# Shaping a nanobody against dCTP deaminase

Our target is an archaeal dCTP deaminase: MLSDAEIRSLVTKGKLIVSNYREEQLTPNGYDLTAGMIRVPGENGSDGNIPARSFFLVSTLERLDMPSGIAGQIWLKSSFCRKGIIGSFGLVDSGFRGELTLALYNAADTAITIFTGRSIAQITFIRMSSEPAQTYEQRSGNYQNQTGVTTEPARR

Our binder starts as this nanobody, numbered sequentially along the chain: QVQLQESGGGSVQAGGSLKLSCAASGRTISDMFLGWFRQAPGQDREFVATITRKGRTVYADSVKGRFTISRDNAKNTGYLQMNSLKPEDTAVYYCAAEVVDPRNDYYSDTYWGQGTQVTVSS

Predicted structure:
Amino acid sequence: MLSDAEIRSLVTKGKLIVSNYREEQLTPNGYDLTAGMIRVPGENGSDGNIPARSFFLVSTLERLDMPSGIAGQIWLKSSFCRKGIIGSFGLVDSGFRGELTLALYNAADTAITIFTGRSIAQITFIRMSSEPAQTYEQRSGNYQNQTGVTTEPARR
Amino acid sequence: QVQLQESGGGSVQAGGSLKLSCAASGRTISDMFLGWFRQAPGQDREFVATITRKGRTVYADSVKGRFTISRDNAKNTGYLQMNSLKPEDTAVYYCAAEVVDPRNDYYSDTYWGQGTQVTVSS
């Protein structure tokens, strides 16, 4: 797991977190990601008001550029967990570039407000035991360079 | 208990300026994550701007470069300076806040003001 010093070193070289980086959002072992666009499927726009028992999507303001041999894991901030929010997060693959879309569920019986600009999740960065045999682009690359909230397959 | 009271709304011609205030009581604003939202008739409430305890600001794309969120800890008041106003900015503007304790990743439930009307005539 990369420390704050290792994260900062890579960011200074123009890697790892390449847009909307803020030094004060470093943690000892990760980085606190910032909520950007917030989207409740089936609604026209959202102000961050999340109905009870509803799925929603949040983009991050930060753009990632994952070096080969480093993967990421995403952890919901405990303040959201304590309010009844559940995160369904995938891994951030080695070699991925783009903004993240986080999938979440308000499991509470009441609506909550989530502000754009608030820290929503911590990403941790993990060195792989060896370099991947094939790059992300060689294996799939389906979400390479994504921006904003990706709503596939929310149309269904 | 935290109470938020907005003021500074009114009517203005397109291209004009207004400064909204959000006076906080019951707790110091220096402990707060503060935001402004707005709701036009027949529309959902939308995000306008936020400011962290440390002064990081984030703006909706529709207001970037025209609006500035700020705070004055001595007056326990947040502000939204609105310049180059457009008819599309017509809405009720709400101040919102969460009390923050970063030591244990604590955010309170959201406190809302009652809103202040802004009307921009063409």

Every structure and outcome we discuss is a computational prediction, with no experiment to confirm it.

## Mutant 1

We begin with F33→M/N104→D/T110→V, which ranks better than the start and becomes the current lead. In CDR1, methionine lies against target F115, G117 and R118, just as phenylalanine does. In CDR3, position 104 gives up its backbone hydrogen bond to target R82, while V110 keeps target F115 and adds T113. Valine may suit that aromatic neighbour better than polar threonine, but we cannot divide the credit from this mutant.

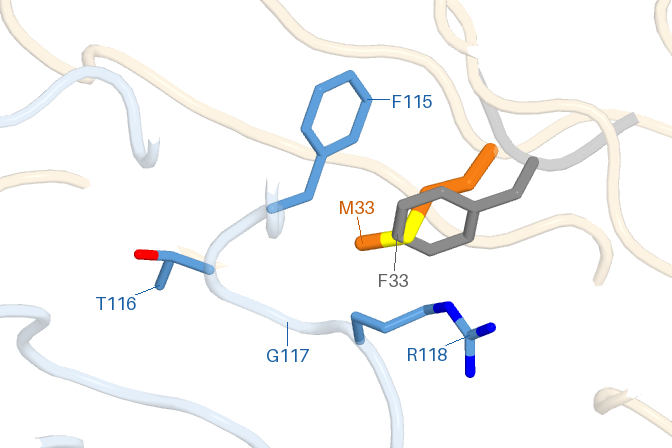
F33→M beside target F115, G117 and R118, with the old side chain gray, the new one orange and the target blue. Here and below, any dashes link polar atoms that lie close in one sampled model; the description keeps to bonds found in a majority of the models.

## Mutant 2

T50→I/A97→G/D105→T ranks far worse, and the binder cannot be placed reliably. In the current lead, T50 in CDR2 hydrogen-bonds to the backbone of target T116, and isoleucine has no hydroxyl to offer. That may matter, though glycine could also loosen CDR3.

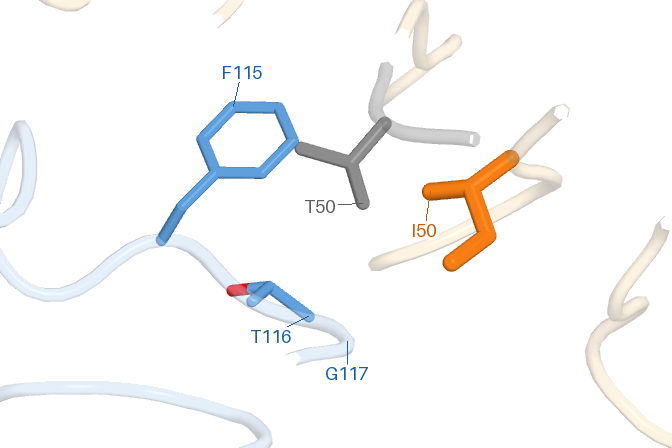
T50→I with target F115, T116 and G117.

## Mutant 3

With M33→S/Y106→F/Y107→S, the design ranks worse. F106 settles against target S79 and R82, but the short S33 loses target G117 and R118, and S107 makes no lasting contact. Binder T50 also loses its hydrogen bond. Perhaps two serines leave too much space unfilled.

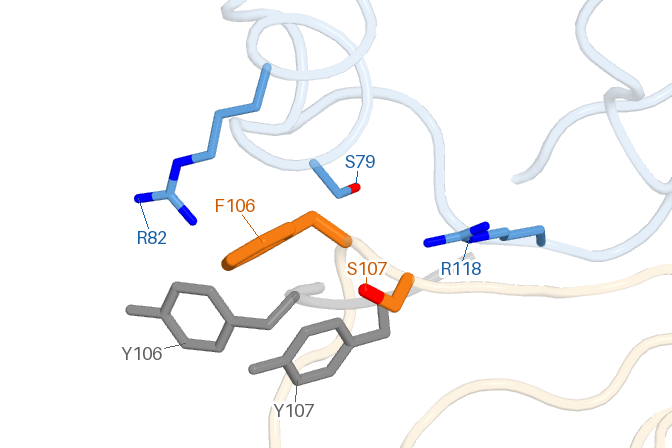
Y106→F/Y107→S with target S79, R82 and R118.

## Mutant 4

Next comes R56→K/S108→L, which ranks far worse. Arginine in CDR2 hydrogen-bonds to target N20, Q25 and T34 and forms a salt bridge with E62, whereas lysine merely brushes target R22. Keeping the charge does not keep that network. L108 finds target F80, K83 and I112, so notice that new packing is no guarantee of progress.

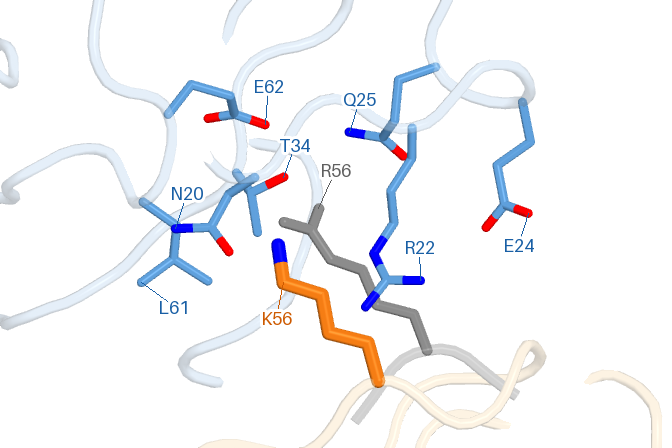
R56→K among target N20, R22, Q25, T34 and E62.

## Mutant 5

D104→Y on its own ranks about the same, and we keep the current lead. Aspartate only grazes target K77 and R118, and tyrosine finds no consistent partner, although its CDR3 neighbours gain hydrogen bonds to target S79 and R118. In this background, the side chain seems to matter little.

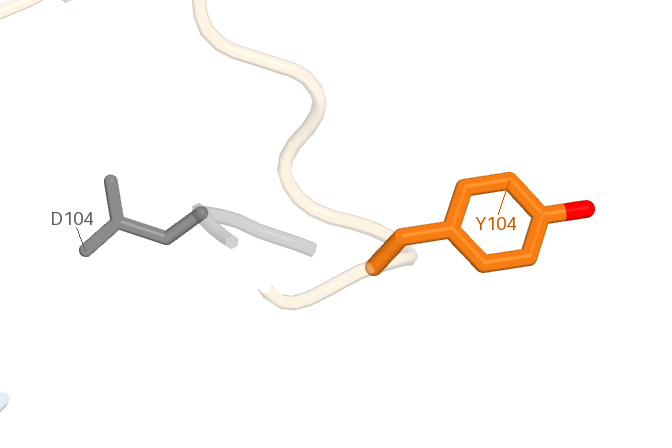
D104→Y, with the old binder laid onto the new pose and no target residue near enough to draw.

## Mutant 6

The CDR3 pair A96→L/D105→S ranks far worse and yields no trustworthy pose. In the current lead, A96 rests on target F115, where leucine might be crowded, and D105 skims target K77, S78, S79 and R118. Either substitution could be responsible.

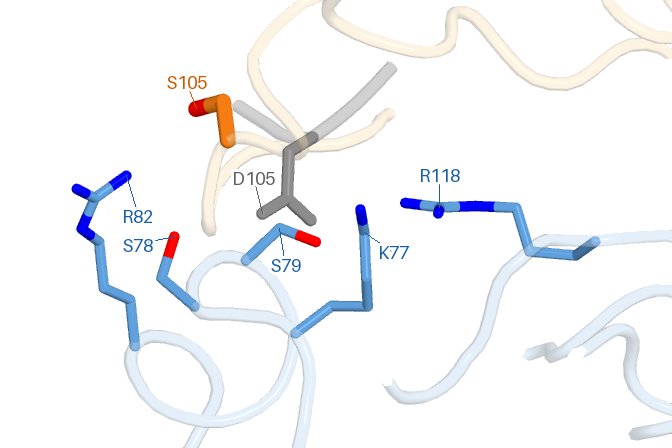
D105→S laid onto the earlier design's pose, near target K77, S78, S79, R82 and R118.

## Mutant 7

Now take M33→I/V58→S/Y106→F, which ranks far worse. Branched I33 holds target F115 but loses G117 and R118. In CDR2, serine only brushes target L61 and T116, where valine sits snugly, while position 106 hardly changes its contact. Lost nonpolar packing is a plausible cause.

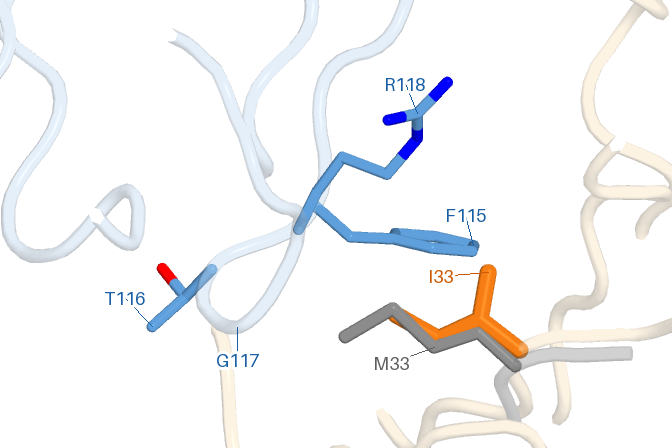
M33→I with target F115, T116, G117 and R118.

## Mutant 8

T50→E/Y107→L ranks far worse, leaving us no dependable complex to inspect. In the current lead, Y107 only grazes target R118, while T50 touches target F115 and bonds to the T116 backbone. A longer, charged glutamate may fit poorly there, though it is not tested alone.

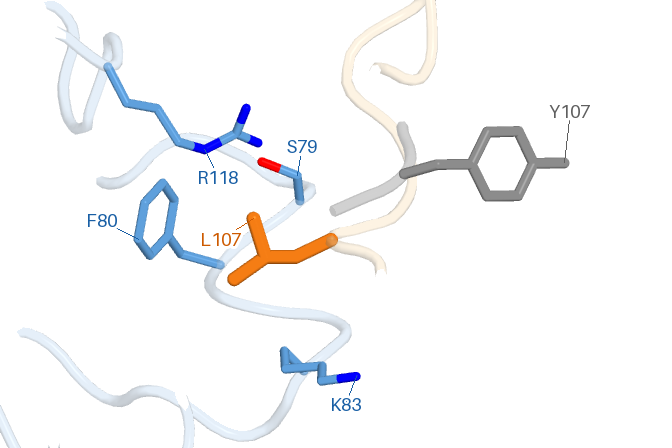
Y107→L with target S79, F80, K83 and R118.

## Mutant 9

Three CDR3 substitutions, A96→K/Y106→Q/V110→Y, together rank far worse. Yet each adds a hydrogen bond: K96 to the backbone of target D47, Q106 to target R82, and Y110 to the backbone of target T113. The contacts do not explain this result. Extra bulk and charge around target F115 may carry a cost.

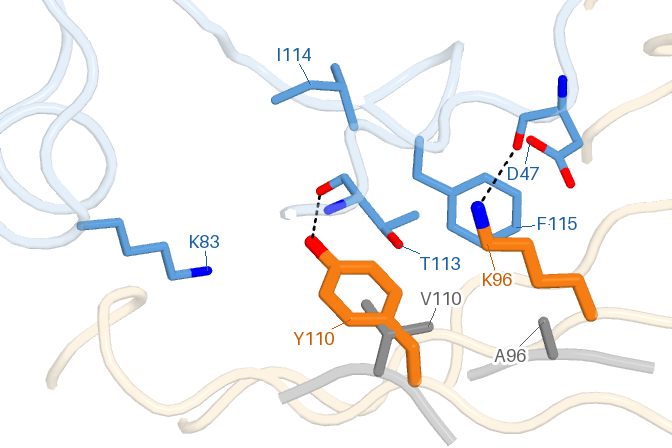
A96→K/V110→Y with target D47, K83, T113, I114 and F115.

## Mutant 10

M33→F restores the starting residue, and it ranks worse. Because it comes alone, we learn that methionine itself helps the current lead. Both side chains meet target F115, G117 and R118, so the partners cannot tell us why. Perhaps a long, flexible chain follows this surface better than a rigid ring.

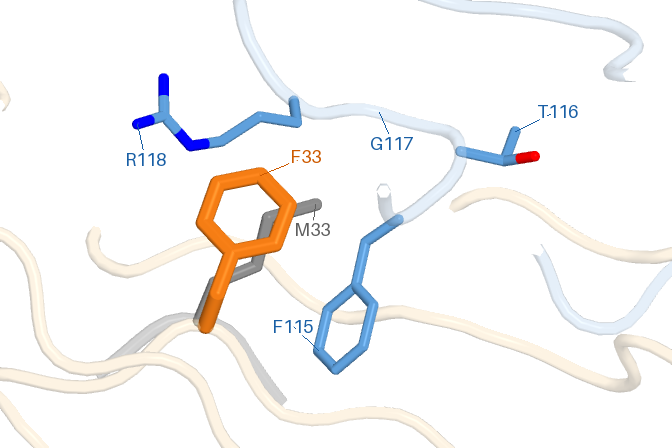
M33→F with target F115, T116, G117 and R118.

## Mutant 11

The single substitution V58→W ranks far worse. Tryptophan keeps target L61 and T116 and adds G117, but nearby binder R56 loses its hydrogen bonds to target N20, Q25 and T34. The large ring seems to disturb a site that compact valine fits well.

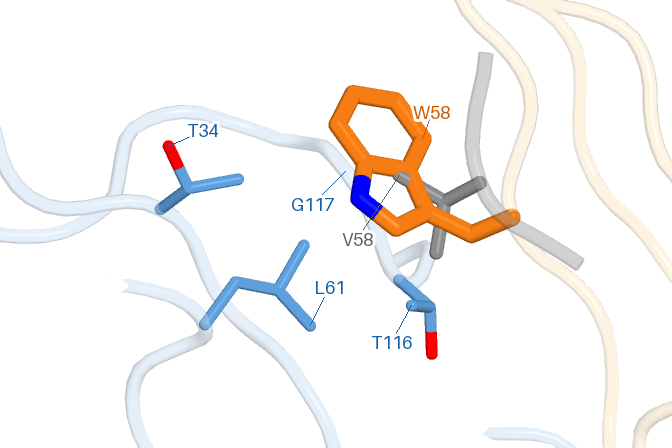
V58→W with target T34, L61, T116 and G117.

## Mutant 12

With R56→E/D105→H, the binder ranks far worse. Reversing the charge at 56 creates a salt bridge with target R22, but it puts an acid near target E24 and gives up arginine's bonding network. H105 makes only glancing contact. Pairing one target charge is apparently not enough in this combination.

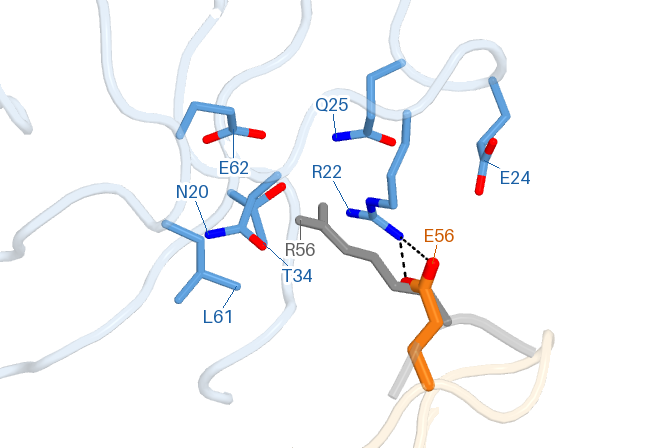
R56→E among target N20, R22, E24, Q25, T34 and E62.

## Mutant 13

G35→M/V100→I ranks better, and both substitutions go into the current lead. In CDR1, methionine lies on target F115, which glycine scarcely reaches, and in CDR3, isoleucine gains contact with target R118. Binder W112 now meets target F115 as binder T50 and A96 leave it, and the Y106 backbone bonds to target K83. Either longer side chain, or both, may be filling spare room.

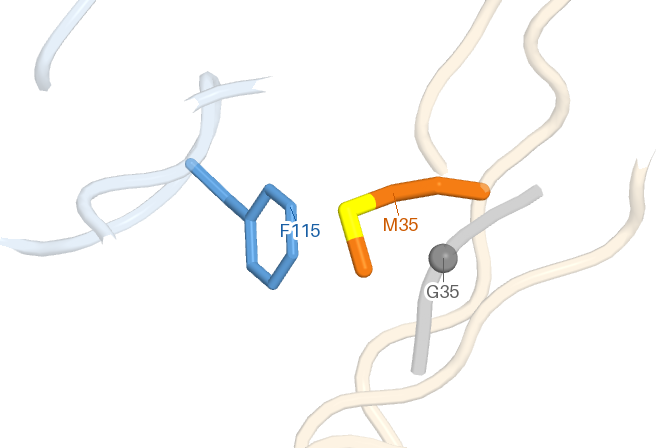
G35→M beside target F115.

## Mutant 14

K54→W/E98→V ranks far worse, with the binder's placement uncertain. In the current lead, E98 in CDR3 lies on target F115 and forms a salt bridge with R118, which valine cannot make. That is a likely cost, but tryptophan also adds bulk in CDR2, where the K54 backbone bonds to target R22.

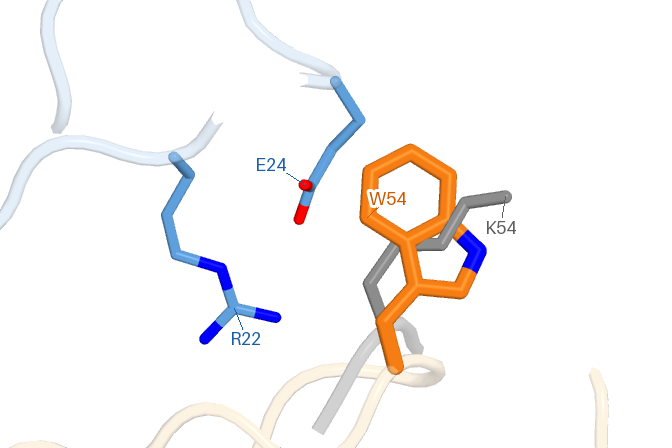
K54→W laid onto the earlier design's pose, near target R22 and E24.

## Mutant 15

We turn to R56→F, which ranks better and becomes the current lead. Phenylalanine gives up arginine's hydrogen bonds and salt bridge, and lies against target N20, R22 and L61. It also removes a positive charge beside target R22. Those polar bonds are therefore replaceable, perhaps because a neutral ring offers broad packing that lysine and glutamate do not.

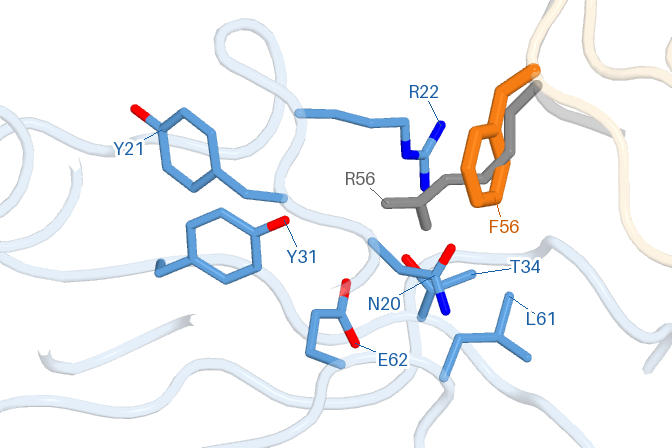
R56→F among target N20, R22, T34, L61 and E62.

## Mutant 16

F56→Y/V58→I/Y106→I ranks worse. Y56 trades packing on target N20 for a hydrogen bond, and I58 keeps valine's partners. I106 stays on target S79 and R82 but loses K83, while binder D104 loses the salt bridge it now makes with target R82. The cost could lie in either loop.

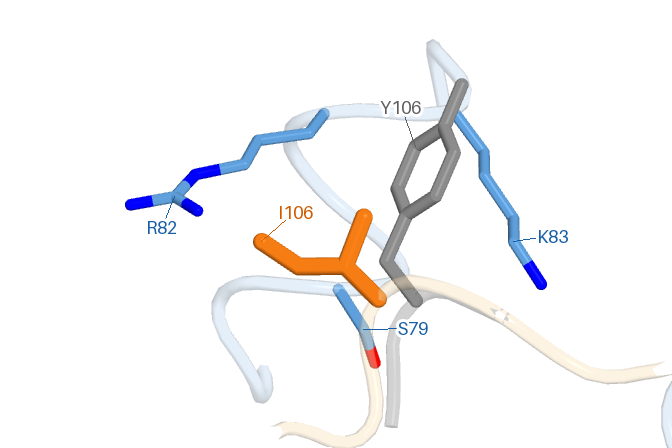
Y106→I with target S79, R82 and K83.

## Mutant 17

The pair F56→Y/Y106→R ranks worse. Y56 lets go of target N20, and R106 loses target K83 while bringing positive charge near R82. The salt bridge from binder D104 disappears again. Repulsion is plausible, but this mutant shares Y56 with the previous one, so the added hydroxyl remains a suspect too.

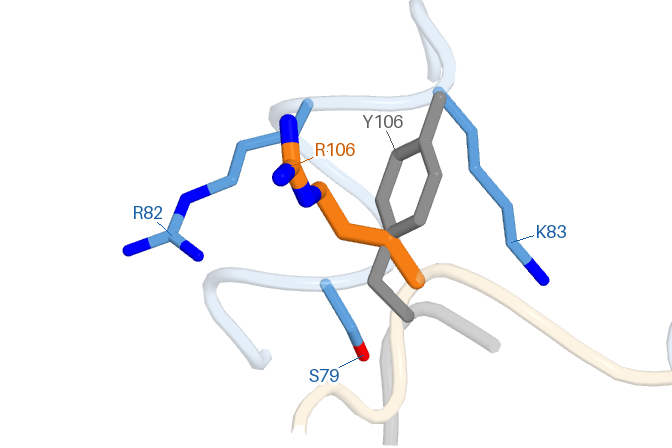
Y106→R with target S79, R82 and K83.

## Mutant 18

T52→K/S108→A ranks far worse. Lysine in CDR2 gains a hydrogen bond to the backbone of target G117, while A108 has no stable partner. Elsewhere, binder K54 leaves target E24, binder F56 leaves target N20, and the Y106 backbone loses its bond to target K83. The long lysine may be nudging the interface out of register, though we cannot separate it from the alanine.

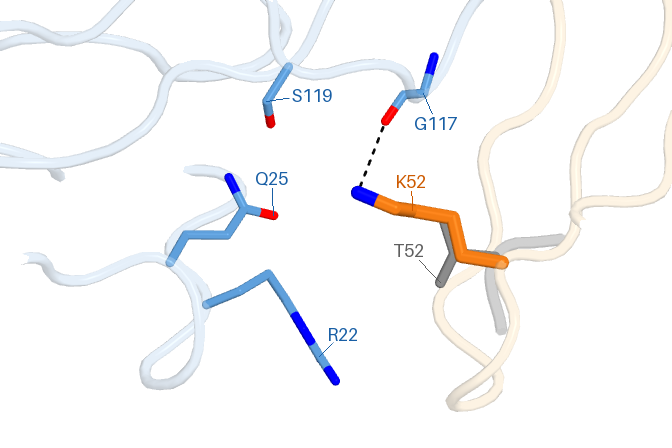
T52→K with target R22, Q25, G117 and S119.

## What this target wants

Our best design is mutant 15, which carries F33→M/G35→M/R56→F/V100→I/N104→D/T110→V. It ranks far better than the start, and its interface is confidently predicted.

Here is its sequence: QVQLQESGGGSVQAGGSLKLSCAASGRTISDMMLMWFRQAPGQDREFVATITRKGFTVYADSVKGRFTISRDNAKNTGYLQMNSLKPEDTAVYYCAAEVIDPRDDYYSDVYWGQGTQVTVSS

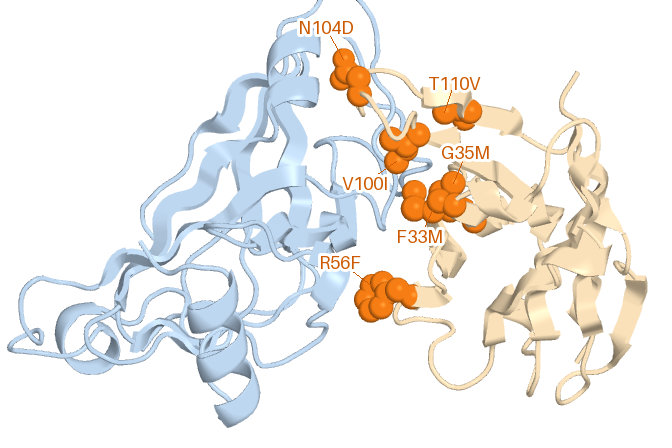
The final complex, with the target pale blue, the binder pale orange and the side chains that differ from the start as orange spheres.

So what do the predictions favor? They favor surrounding target F115 with nonpolar side chains, here binder M35, F37, V110 and W112. Next door, they favor flexible M33 on target G117, the T50 hydroxyl at the backbone of target T116, and acidic E98 with nonpolar I100 at target R118.

Around target L61, the preferred binder residues are a neutral ring at 56 and compact valine at 58. At the target's basic R82 and K83, the best design offers acidic D104 and aromatic Y106. Single substitutions support M33, F56 and V58 directly, while the rest is inferred from contacts and combined changes.

The predictions discourage a large ring at binder position 58 and, less certainly, bulk or charge at 50, 52 and 96, positive charge at 106, and loss of the acid at 98. Above all, they favor side chains that fit the available space, since an added hydrogen bond repeatedly fails to lift a design.